Our starting design was a 63-residue minibinder, set against a putative phage metallopeptidase domain-containing protein from Ignavibacteria. Nothing here was measured at the bench: the structures and the effects on binding all came from a model.

Here is the target: MPEGKMNTQNNTDSFLENYQSSKPAKTSKKEFVLSDEIMALGAEIIGEKRIDVYPAKIGYVLVSPNISKTIPAKCLRTSKELKFFSNLDYVIEVSDEIWTALDKESRKILLEHELRHILVLQNDKTGDWLFKIRQHDIQDFSKVISDYGIEWRKKIKLCLSSLYDLTPAEEDSIQI

And here is the starting design: MKVRLRGRALGEVKVVEVEIPDGDEHAEHLAIGTFIYLMQNMPQLTPEEIKRIIEAVIRLLNQ

Predicted starting complex, target first:
């Protein structure tokens, strides 16, 4: 079944068009908008990608016009006070202007990226759940990724593993 | 600064605007989280009632 089964045009049209669409002439103000569309898409991604978020409660909001010019989305872990009042463990914010400009595939990629920040651990002794923010697995220079992608790193790692007969643990410790 | 919160509950679009100290991310998050909770669990509340509750939550945590 195609991923576009959910009609994003209707959701966007009905909500944004019926609500004050013109931007304020004065200073930009942030508006936080609850989006059934993003909530449904988040649940779809979690199911399709089998992202381990259980039992986290996740809130989703659009931020109009944006979070900032350089932050398209972010995943926030709620403080104890915020969790008490909201009953949420995480809030995912998405910049409205970026969301509107992205196609469906890019929207799913962006939202999956934020969902991958969710790290749920369970204490072996008490059974208590711990909710944390997972750090990115990859950090690299944008020019290198633009010119070569990320496949070059795999080639070098395979070469090292073959050359020195590395164990899986040693392979995980390769630094490039 | 003004924080504007918008959502739909029981077919009705609700807009709430609250004032928080400039740069206070904690108050901002409390406003968002409380709004989500009330819209999900007490969808019959009017925007005015939601505003009063959010303002009370923010005041309580500033003491």
């Amino acid at each position: 079944m195609p991923e576009g089964k959910m009609n994003t045009q209707n959701n966007t049209d009905s909500f944004l068009e019926n609500y004050q669409s013109s931007k304020p002439a004065k200073t930009s103000k942030k508006e936080f908008v609850l989006s059934d569309e993003i909530m449904a898409l988040g649940a779809e991604i979690i199911g399709e990608k089998r992202i381990d978020v259980y039992p986290a409660k996740i809130g989703y909001v659009l931020v109009s016009p944006n979070i900032s010019k350089t932050i398209p989305a972010k995943c926030l872990r709620t403080s104890k006070e915020l969790k008490f009042f909201s009953n949420l463990d995480y809030v995912i914010e998405v910049s409205d202007e970026i969301w509107t400009a992205l196609d469906k595939e890019s929207r799913k990629i962006l939202l999956e990226h934020e969902l991958r920040h969710i790290l749920v651990l369970q204490n072996d002794k008490t059974g208590d759940w711990l909710f944390k923010i997972r750090q990115h697995d990859i950090q690299d220079f944008s020019k290198v990724i633009s010119d070569y992608g990320i496949e070059w790193r795999k080639k070098i790692k395979l070469c090292l593993s073959s050359l020195y007969d590395l164990t899986p643990a040693e392979e995980d410790s390769i630094q490039i | 600064m003004k924080v504007r919160l918008r959502g739909r509950a029981l077919g009705e679009v609700k807009v709430v605007e609250v004032e928080i100290p400039d740069g206070d991310e904690h108050a901002e998050h409390l406003a968002i989280g409380t709004f989500i909770y009330l819209m999900q669990n007490m969808p019959q509340l009017t925007p005015e009632e939601i505003k009063r509750i959010i303002e009370a939550v923010i005041r309580l945590l500033n003491q």

Picture the binder's first strand lying alongside a target strand. Its Arg4 and Arg6 made backbone hydrogen bonds with target Lys30, Phe32 and Leu34. The binder's first helix covered target Phe32, Leu34, Leu76 and Leu88, and its second helix rested against target Phe85. Each candidate was made from the best design so far, which we'll call the parent, and compared with it.

## Candidate 1: R6I

Let's begin on the strand with R6I. Binder Arg6 lay against target Glu31 and Val33 and formed a salt bridge with the glutamate. Computed binding stayed about level, and the parent was kept. Isoleucine gave up the salt bridge but preserved the packing and backbone bonds, suggesting that the charge here was dispensable.

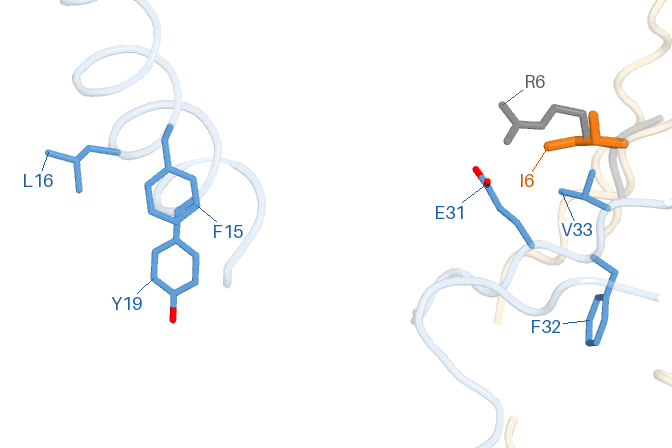
R6I near target Glu31, Phe32 and Val33, with the old side chain gray, the new one orange and target residues blue. These views use one predicted model apiece and draw its polar contacts as dashes; some don't hold up in repeat predictions, and the text doesn't count them.

## Candidate 2: V15Y and L61F

V15Y changed a second-strand residue with no stable target contact, and L61F changed a second-helix leucine that touched target Glu81 and Phe85. This was a poorer predicted binder, and it was dropped. The model could not place it reliably, so we have no contacts to explain the loss.

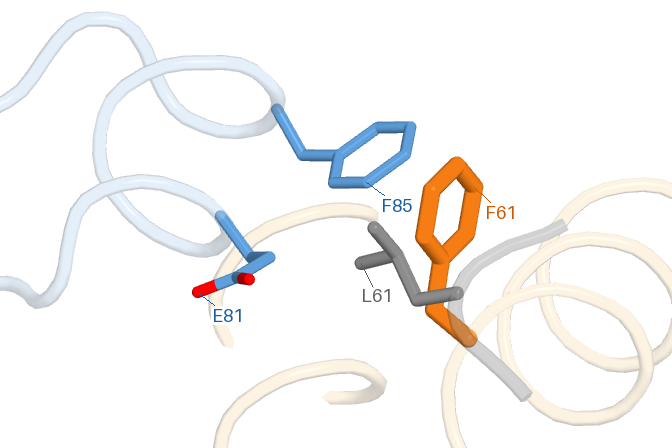
L61F beside target Glu81 and Phe85.

## Candidate 3: T34H

In the binder's first helix, T34H replaced a threonine that only grazed target Phe85. The mutation was predicted to weaken binding and was set aside. No dependable arrangement emerged, though a histidine ring may have been too bulky for this spot.

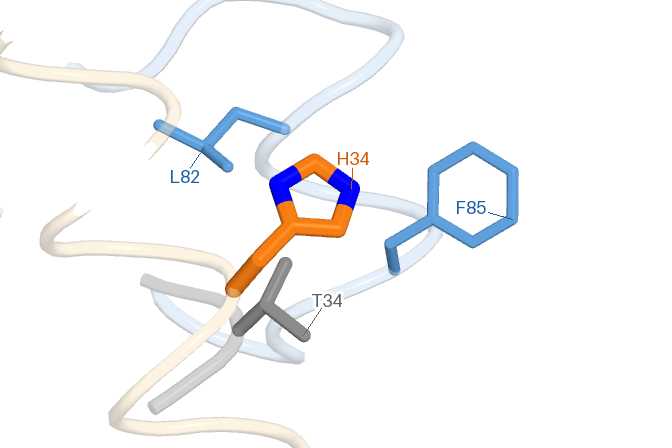
T34H near target Leu82 and Phe85.

## Candidate 4: K2L and I32V

Now take K2L with I32V. Binder Lys2 brushed target Lys30, while binder Ile32, in the first helix, leaned on target Phe32. Computed binding went up sharply, and this became the parent.

Binder Leu2 made a backbone hydrogen bond with target Lys30, Val32 still met target Phe32, and binder Ile36 now reached target Val61. Binder Glu28 also came near the like-charged target Glu93. Perhaps valine let the helix settle closer, and removing a positive charge beside target lysines may have helped, but this pair alone could not divide the credit.

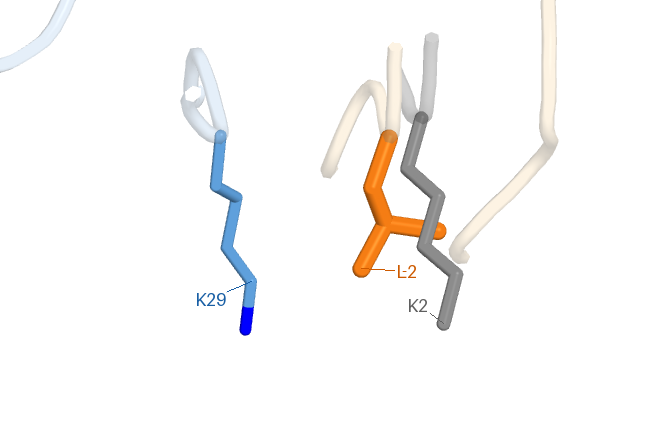
K2L beside target Lys29.

## Candidate 5: E28L and I36V

E28L and I36V both fell in the first helix. Binder Glu28 had a salt bridge to target Lys30 and sat by target Phe32 and Glu93; binder Ile36 nestled among target Leu34, Val61 and Leu88. By the model, this candidate was far less likely to bind, so the parent stood. Its placement was uncertain. A cavity in the hydrophobic cluster or the lost salt bridge could have been responsible.

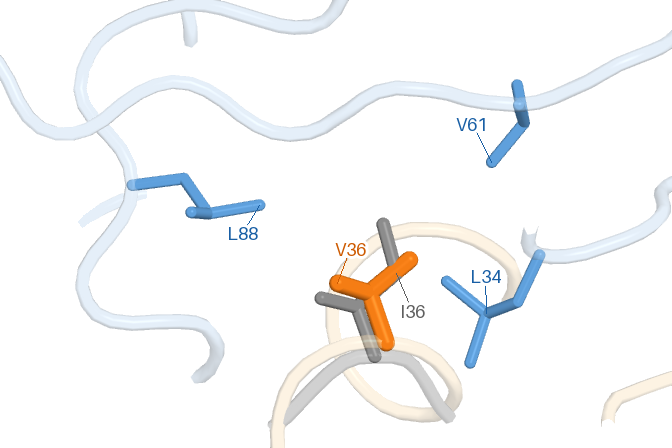
I36V among target Leu34, Val61 and Leu88.

## Candidate 6: F35Y

F35Y added a hydroxyl to a first-helix ring resting on target Leu34. The modelled interface improved, and the mutation was carried forward. Tyrosine kept that contact, while binder Met1 reached target Lys30 and binder Leu30 reached target Leu82. Binder Leu61 left target Phe85. The hydroxyl showed no hydrogen bond to the target, so the benefit may have come from a small shift in seating.

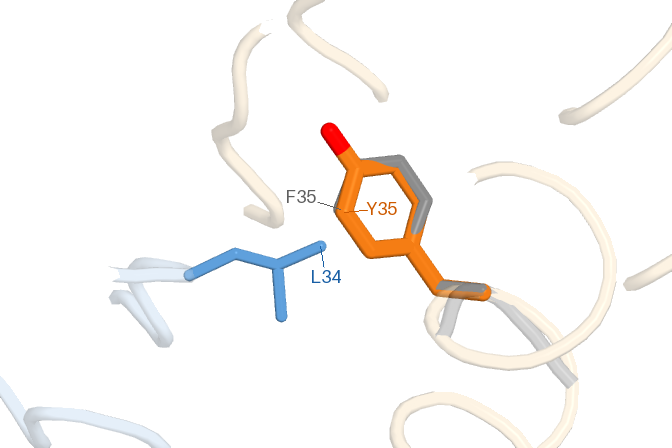
F35Y next to target Leu34.

## Candidate 7: R6N and G7M

Back on the strand, R6N came with G7M. Binder Arg6 still held target Glu31 and Val33, and Gly7 scarcely reached target Leu34. The result was a much poorer predicted binder and went no further. The model found no convincing fit. Since isoleucine had been tolerated at position 6, the lost charge seems an insufficient explanation; asparagine's weak preference for strands, or crowding by methionine, might have mattered.

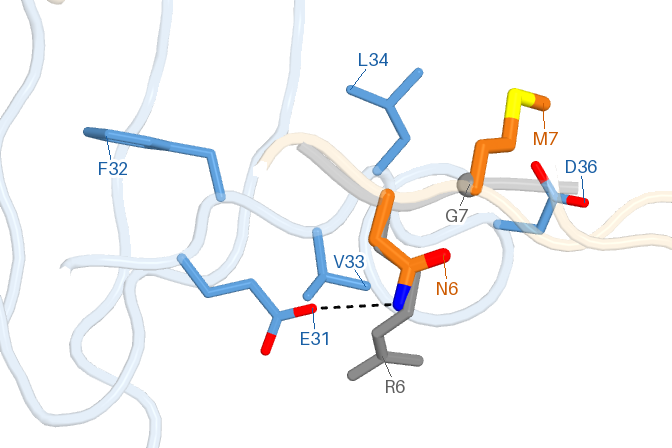
R6N and G7M along target Glu31 through Leu34.

## Candidate 8: L5H

What about L5H, at a strand leucine lying against target Phe32? Computed binding went down steeply, and the leucine stayed. The variant had no trustworthy placement, but a polar ring plausibly suited this hydrophobic contact badly, because burying its nitrogens without partners is costly.

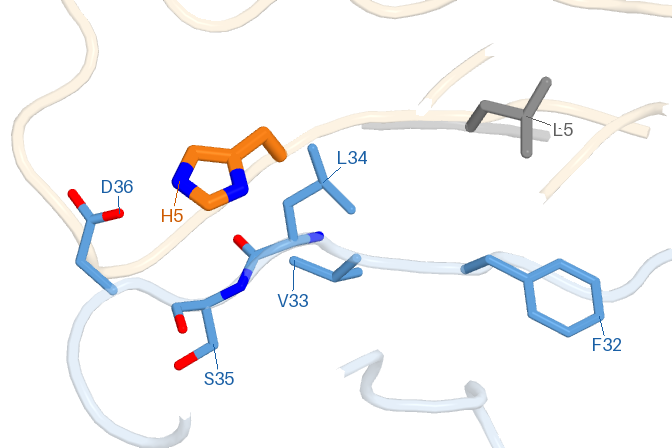
L5H laid onto the parent's pose, near target Phe32, Val33 and Leu34.

## Candidate 9: R6K and H29F

R6K changed the arginine bridged to target Glu31, and H29F changed a first-helix histidine touching target Leu76. Together they were predicted to weaken binding greatly, and neither was kept.

Yet binder Lys6 retained the packing and backbone bonds, losing a salt bridge that had seemed dispensable. Binder Phe29 spread across target Leu76, Arg77, Thr78, Leu82 and Val91, while binder Leu30 lost target Glu81 and Phe85. The new ring may have displaced the helix, although it was never tried alone. Notice that wider contact did not guarantee a better prediction.

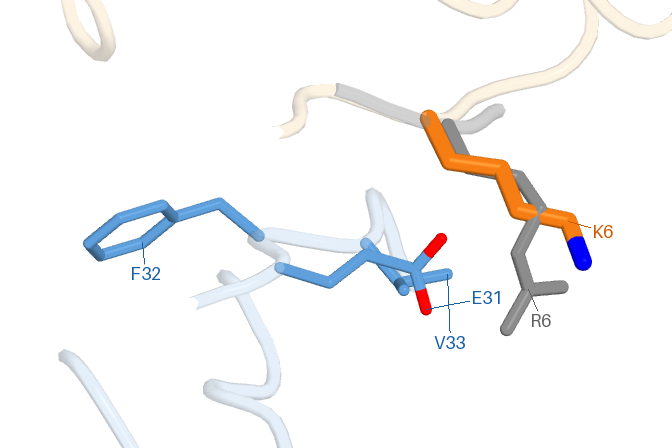
R6K beside target Glu31, Phe32 and Val33.

## Candidate 10: L2E and L5F

Next came L2E with L5F. Binder Leu2 touched target Lys29 and made backbone bonds with target Ser28 and Lys30; binder Leu5 met target Phe32. By the model, this candidate was about as likely to bind as the parent, which remained. Binder Glu2 only skimmed the target lysines, while Phe5 kept the contact with target Phe32. Set beside histidine, that suggests position 5 could accept a ring if it was nonpolar.

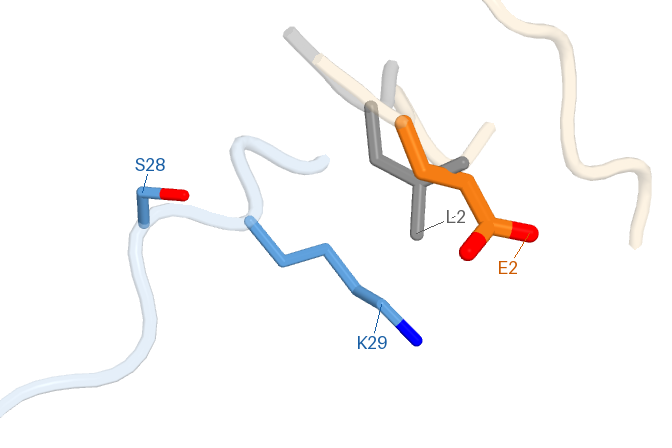
L2E near target Ser28 and Lys29.

## Candidate 11: R4H

R4H replaced the strand's other arginine salt-bridged to target Glu31, one whose backbone paired with target Lys30 and Phe32. The modelled interface deteriorated, so arginine was retained. Histidine preserved the backbone bonds and packing but lost the salt bridge. Apparently that charge pair mattered more at position 4 than at position 6.

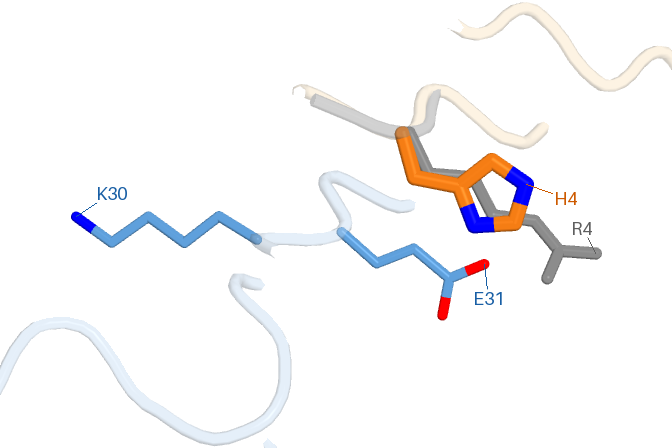
R4H beside target Lys30 and Glu31.

## Candidate 12: V32I

V32I restored the starting residue where binder Val32 now touched target Phe32 and Val61. It made a far poorer predicted binder, and valine stayed. Isoleucine met target Phe32 but no longer Val61. On the binder's strand, Met1 lost target Lys30 and Leu2 lost its backbone bond to target Ser28.

One extra carbon seems to have disturbed the fit well beyond its own site. This reversal isolated position 32, supporting an important role for I32V in the earlier pair.

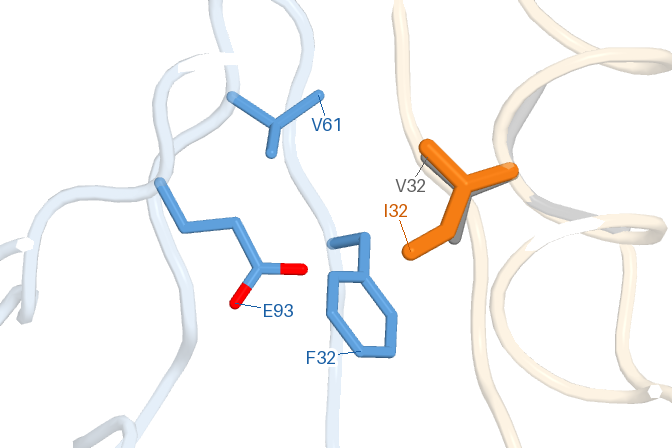
V32I among target Phe32, Val61 and Glu93.

## Candidate 13: L61V

Over on the second helix, L61V shortened a leucine that by now made only glancing contact with target Glu81. It was predicted to strengthen binding and gave us a new parent. The valine settled against target Phe85, although binder Leu30 lost that ring and binder Leu2 lost its bond to target Ser28. A compact side chain probably fitted this edge more comfortably, consistent with the poorer candidate that had phenylalanine here.

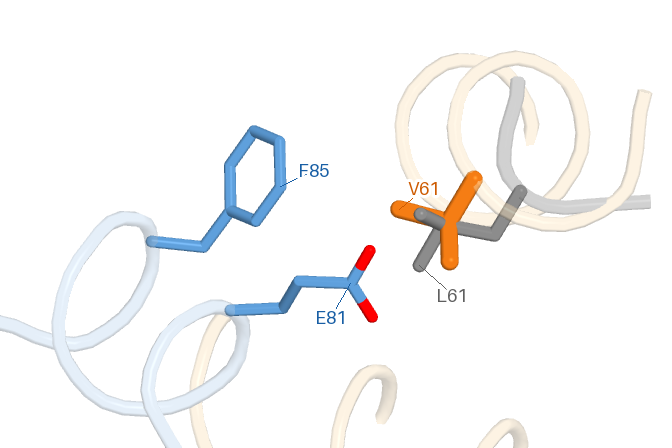
L61V near target Glu81 and Phe85.

## Candidate 14: R4V and G7L

Consider R4V with G7L. Binder Arg4 bridged to target Glu31 while lying near the positive target Lys29, and binder Gly7 hardly touched target Leu34. The modelled interface deteriorated badly, and the pair was discarded.

Binder Val4 kept the backbone bonds and touched target Lys29 and Glu31, without a salt bridge. Binder Leu7 and Arg8 engaged target Leu34, but binder Ile36 lost target Val61. The added strand contacts may have been outweighed by the missing charge and looser helix packing.

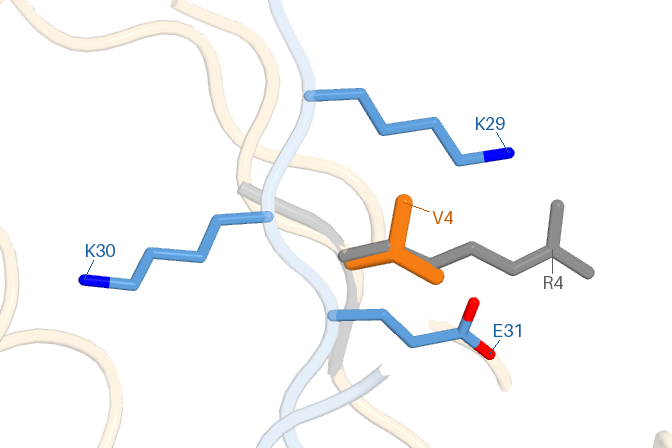
R4V beside target Lys29, Lys30 and Glu31.

## Candidate 15: R4H and M39W

Here R4H was paired with M39W. Binder Arg4 had its bridge to target Glu31, and Met39, in the first helix, rested on target Leu34. Computed binding went down, leaving the parent in place. Tryptophan extended to target Asp36 and the target's own Met39, but the salt bridge vanished and binder Ile36 again lost target Val61. R4H alone had been unfavorable, so we cannot assign the loss to tryptophan.

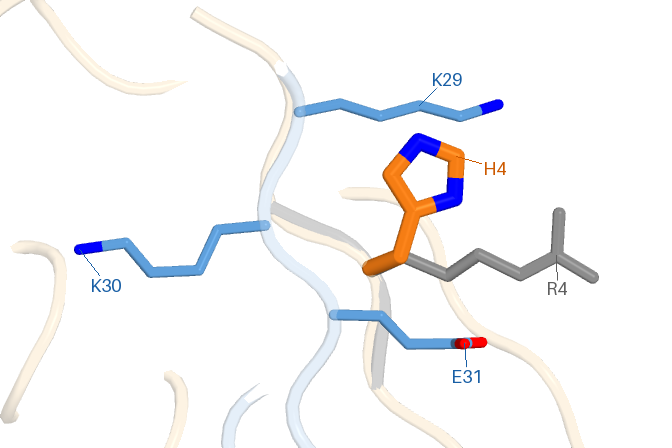
R4H near target Lys29, Lys30 and Glu31.

## Candidate 16: Y37R

Y37R changed a first-helix tyrosine lying across target Ser86 and Asn87. Binding was predicted to be essentially unchanged, and tyrosine remained. Arginine kept those contacts and added hydrogen bonds to the backbone of target Phe84 and Phe85. Such bonds compete with water, which may be why they brought no clear gain.

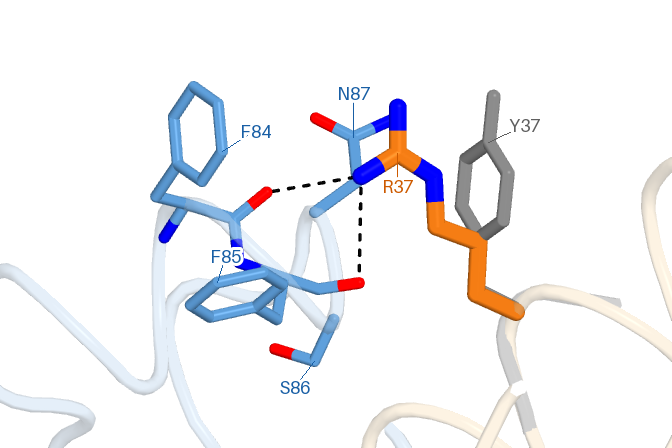
Y37R alongside target Phe84 through Asn87.

## Candidate 17: L2F and E28N

L2F altered the leucine against target Lys29, and E28N altered the glutamate against target Phe32 and near target Glu93. This was a comparable predicted binder, so the parent held. Binder Phe2 only brushed target Lys29 and Lys30, and binder Asn28 still touched target Phe32. Any relief of charge repulsion may have been offset by looser contact at the strand's tip.

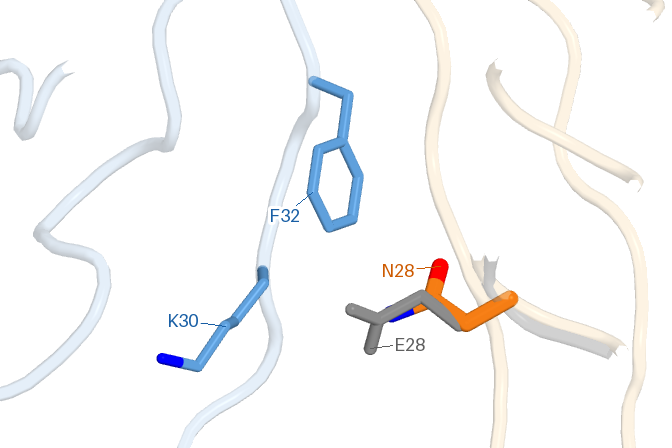
E28N near target Lys30 and Phe32.

## Candidate 18: L5I and E28A

L5I and E28A changed a strand residue and a helix residue that both met target Phe32. The model judged this candidate less likely to bind, and it was not kept. Binder Ile5 held its contact, but Ala28 made no lasting one. Binder His29 gained a hydrogen bond to target Glu93, while binder Ile36 lost target Val61. Alanine may have been too short where asparagine sufficed, though isoleucine's branching could also have contributed.

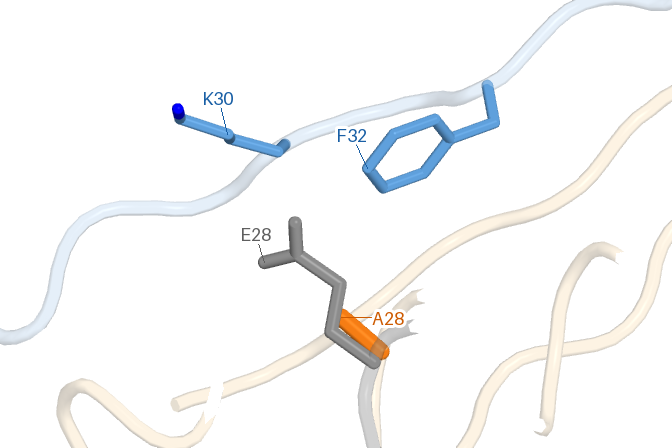
E28A near target Lys30 and Phe32.

## What the predictions favor

The best design was candidate 13, a far better predicted binder than the start, carrying K2L, I32V, F35Y and L61V.

Here is its sequence: MLVRLRGRALGEVKVVEVEIPDGDEHAEHLAVGTYIYLMQNMPQLTPEEIKRIIEAVIRLVNQ

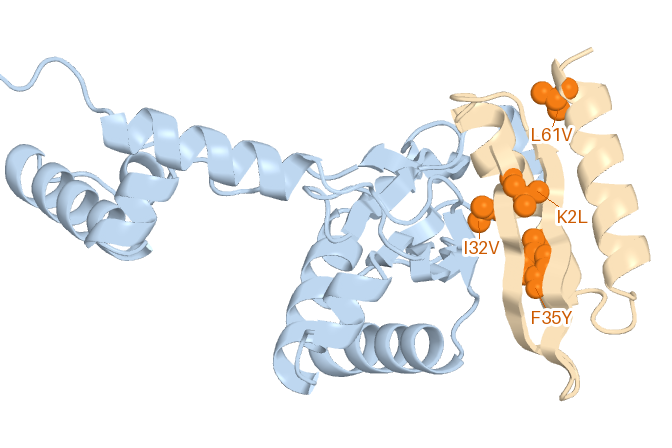
The final complex, with the target pale blue, the binder pale orange and side chains that differ from the start as orange spheres.

So what does this target want? The predictions favor a binder strand paired with target Lys30 through Leu34, with arginine at binder position 4 for target Glu31 and a nonpolar residue such as leucine at position 5 for target Phe32. Binder position 6 tolerated isoleucine, and position 2 appeared permissive.

In the binder's helices, they favor closely fitted hydrophobic side chains: Val32 against target Phe32 and Val61, Tyr35 against target Leu34, Ile36 among target Leu34, Val61 and Leu88, and valine at position 61 against target Phe85. Binder position 28 seemed to need reach to target Phe32 more than charge.

They argue against histidine at binder positions 4, 5 and 34, and isoleucine at 32. Enlarging binder Gly7 or His29, or shortening Ile36, also looked risky, though those mutations came only in pairs. Throughout, computed binding seemed to depend more on seating the strand and helices together than on adding contacts.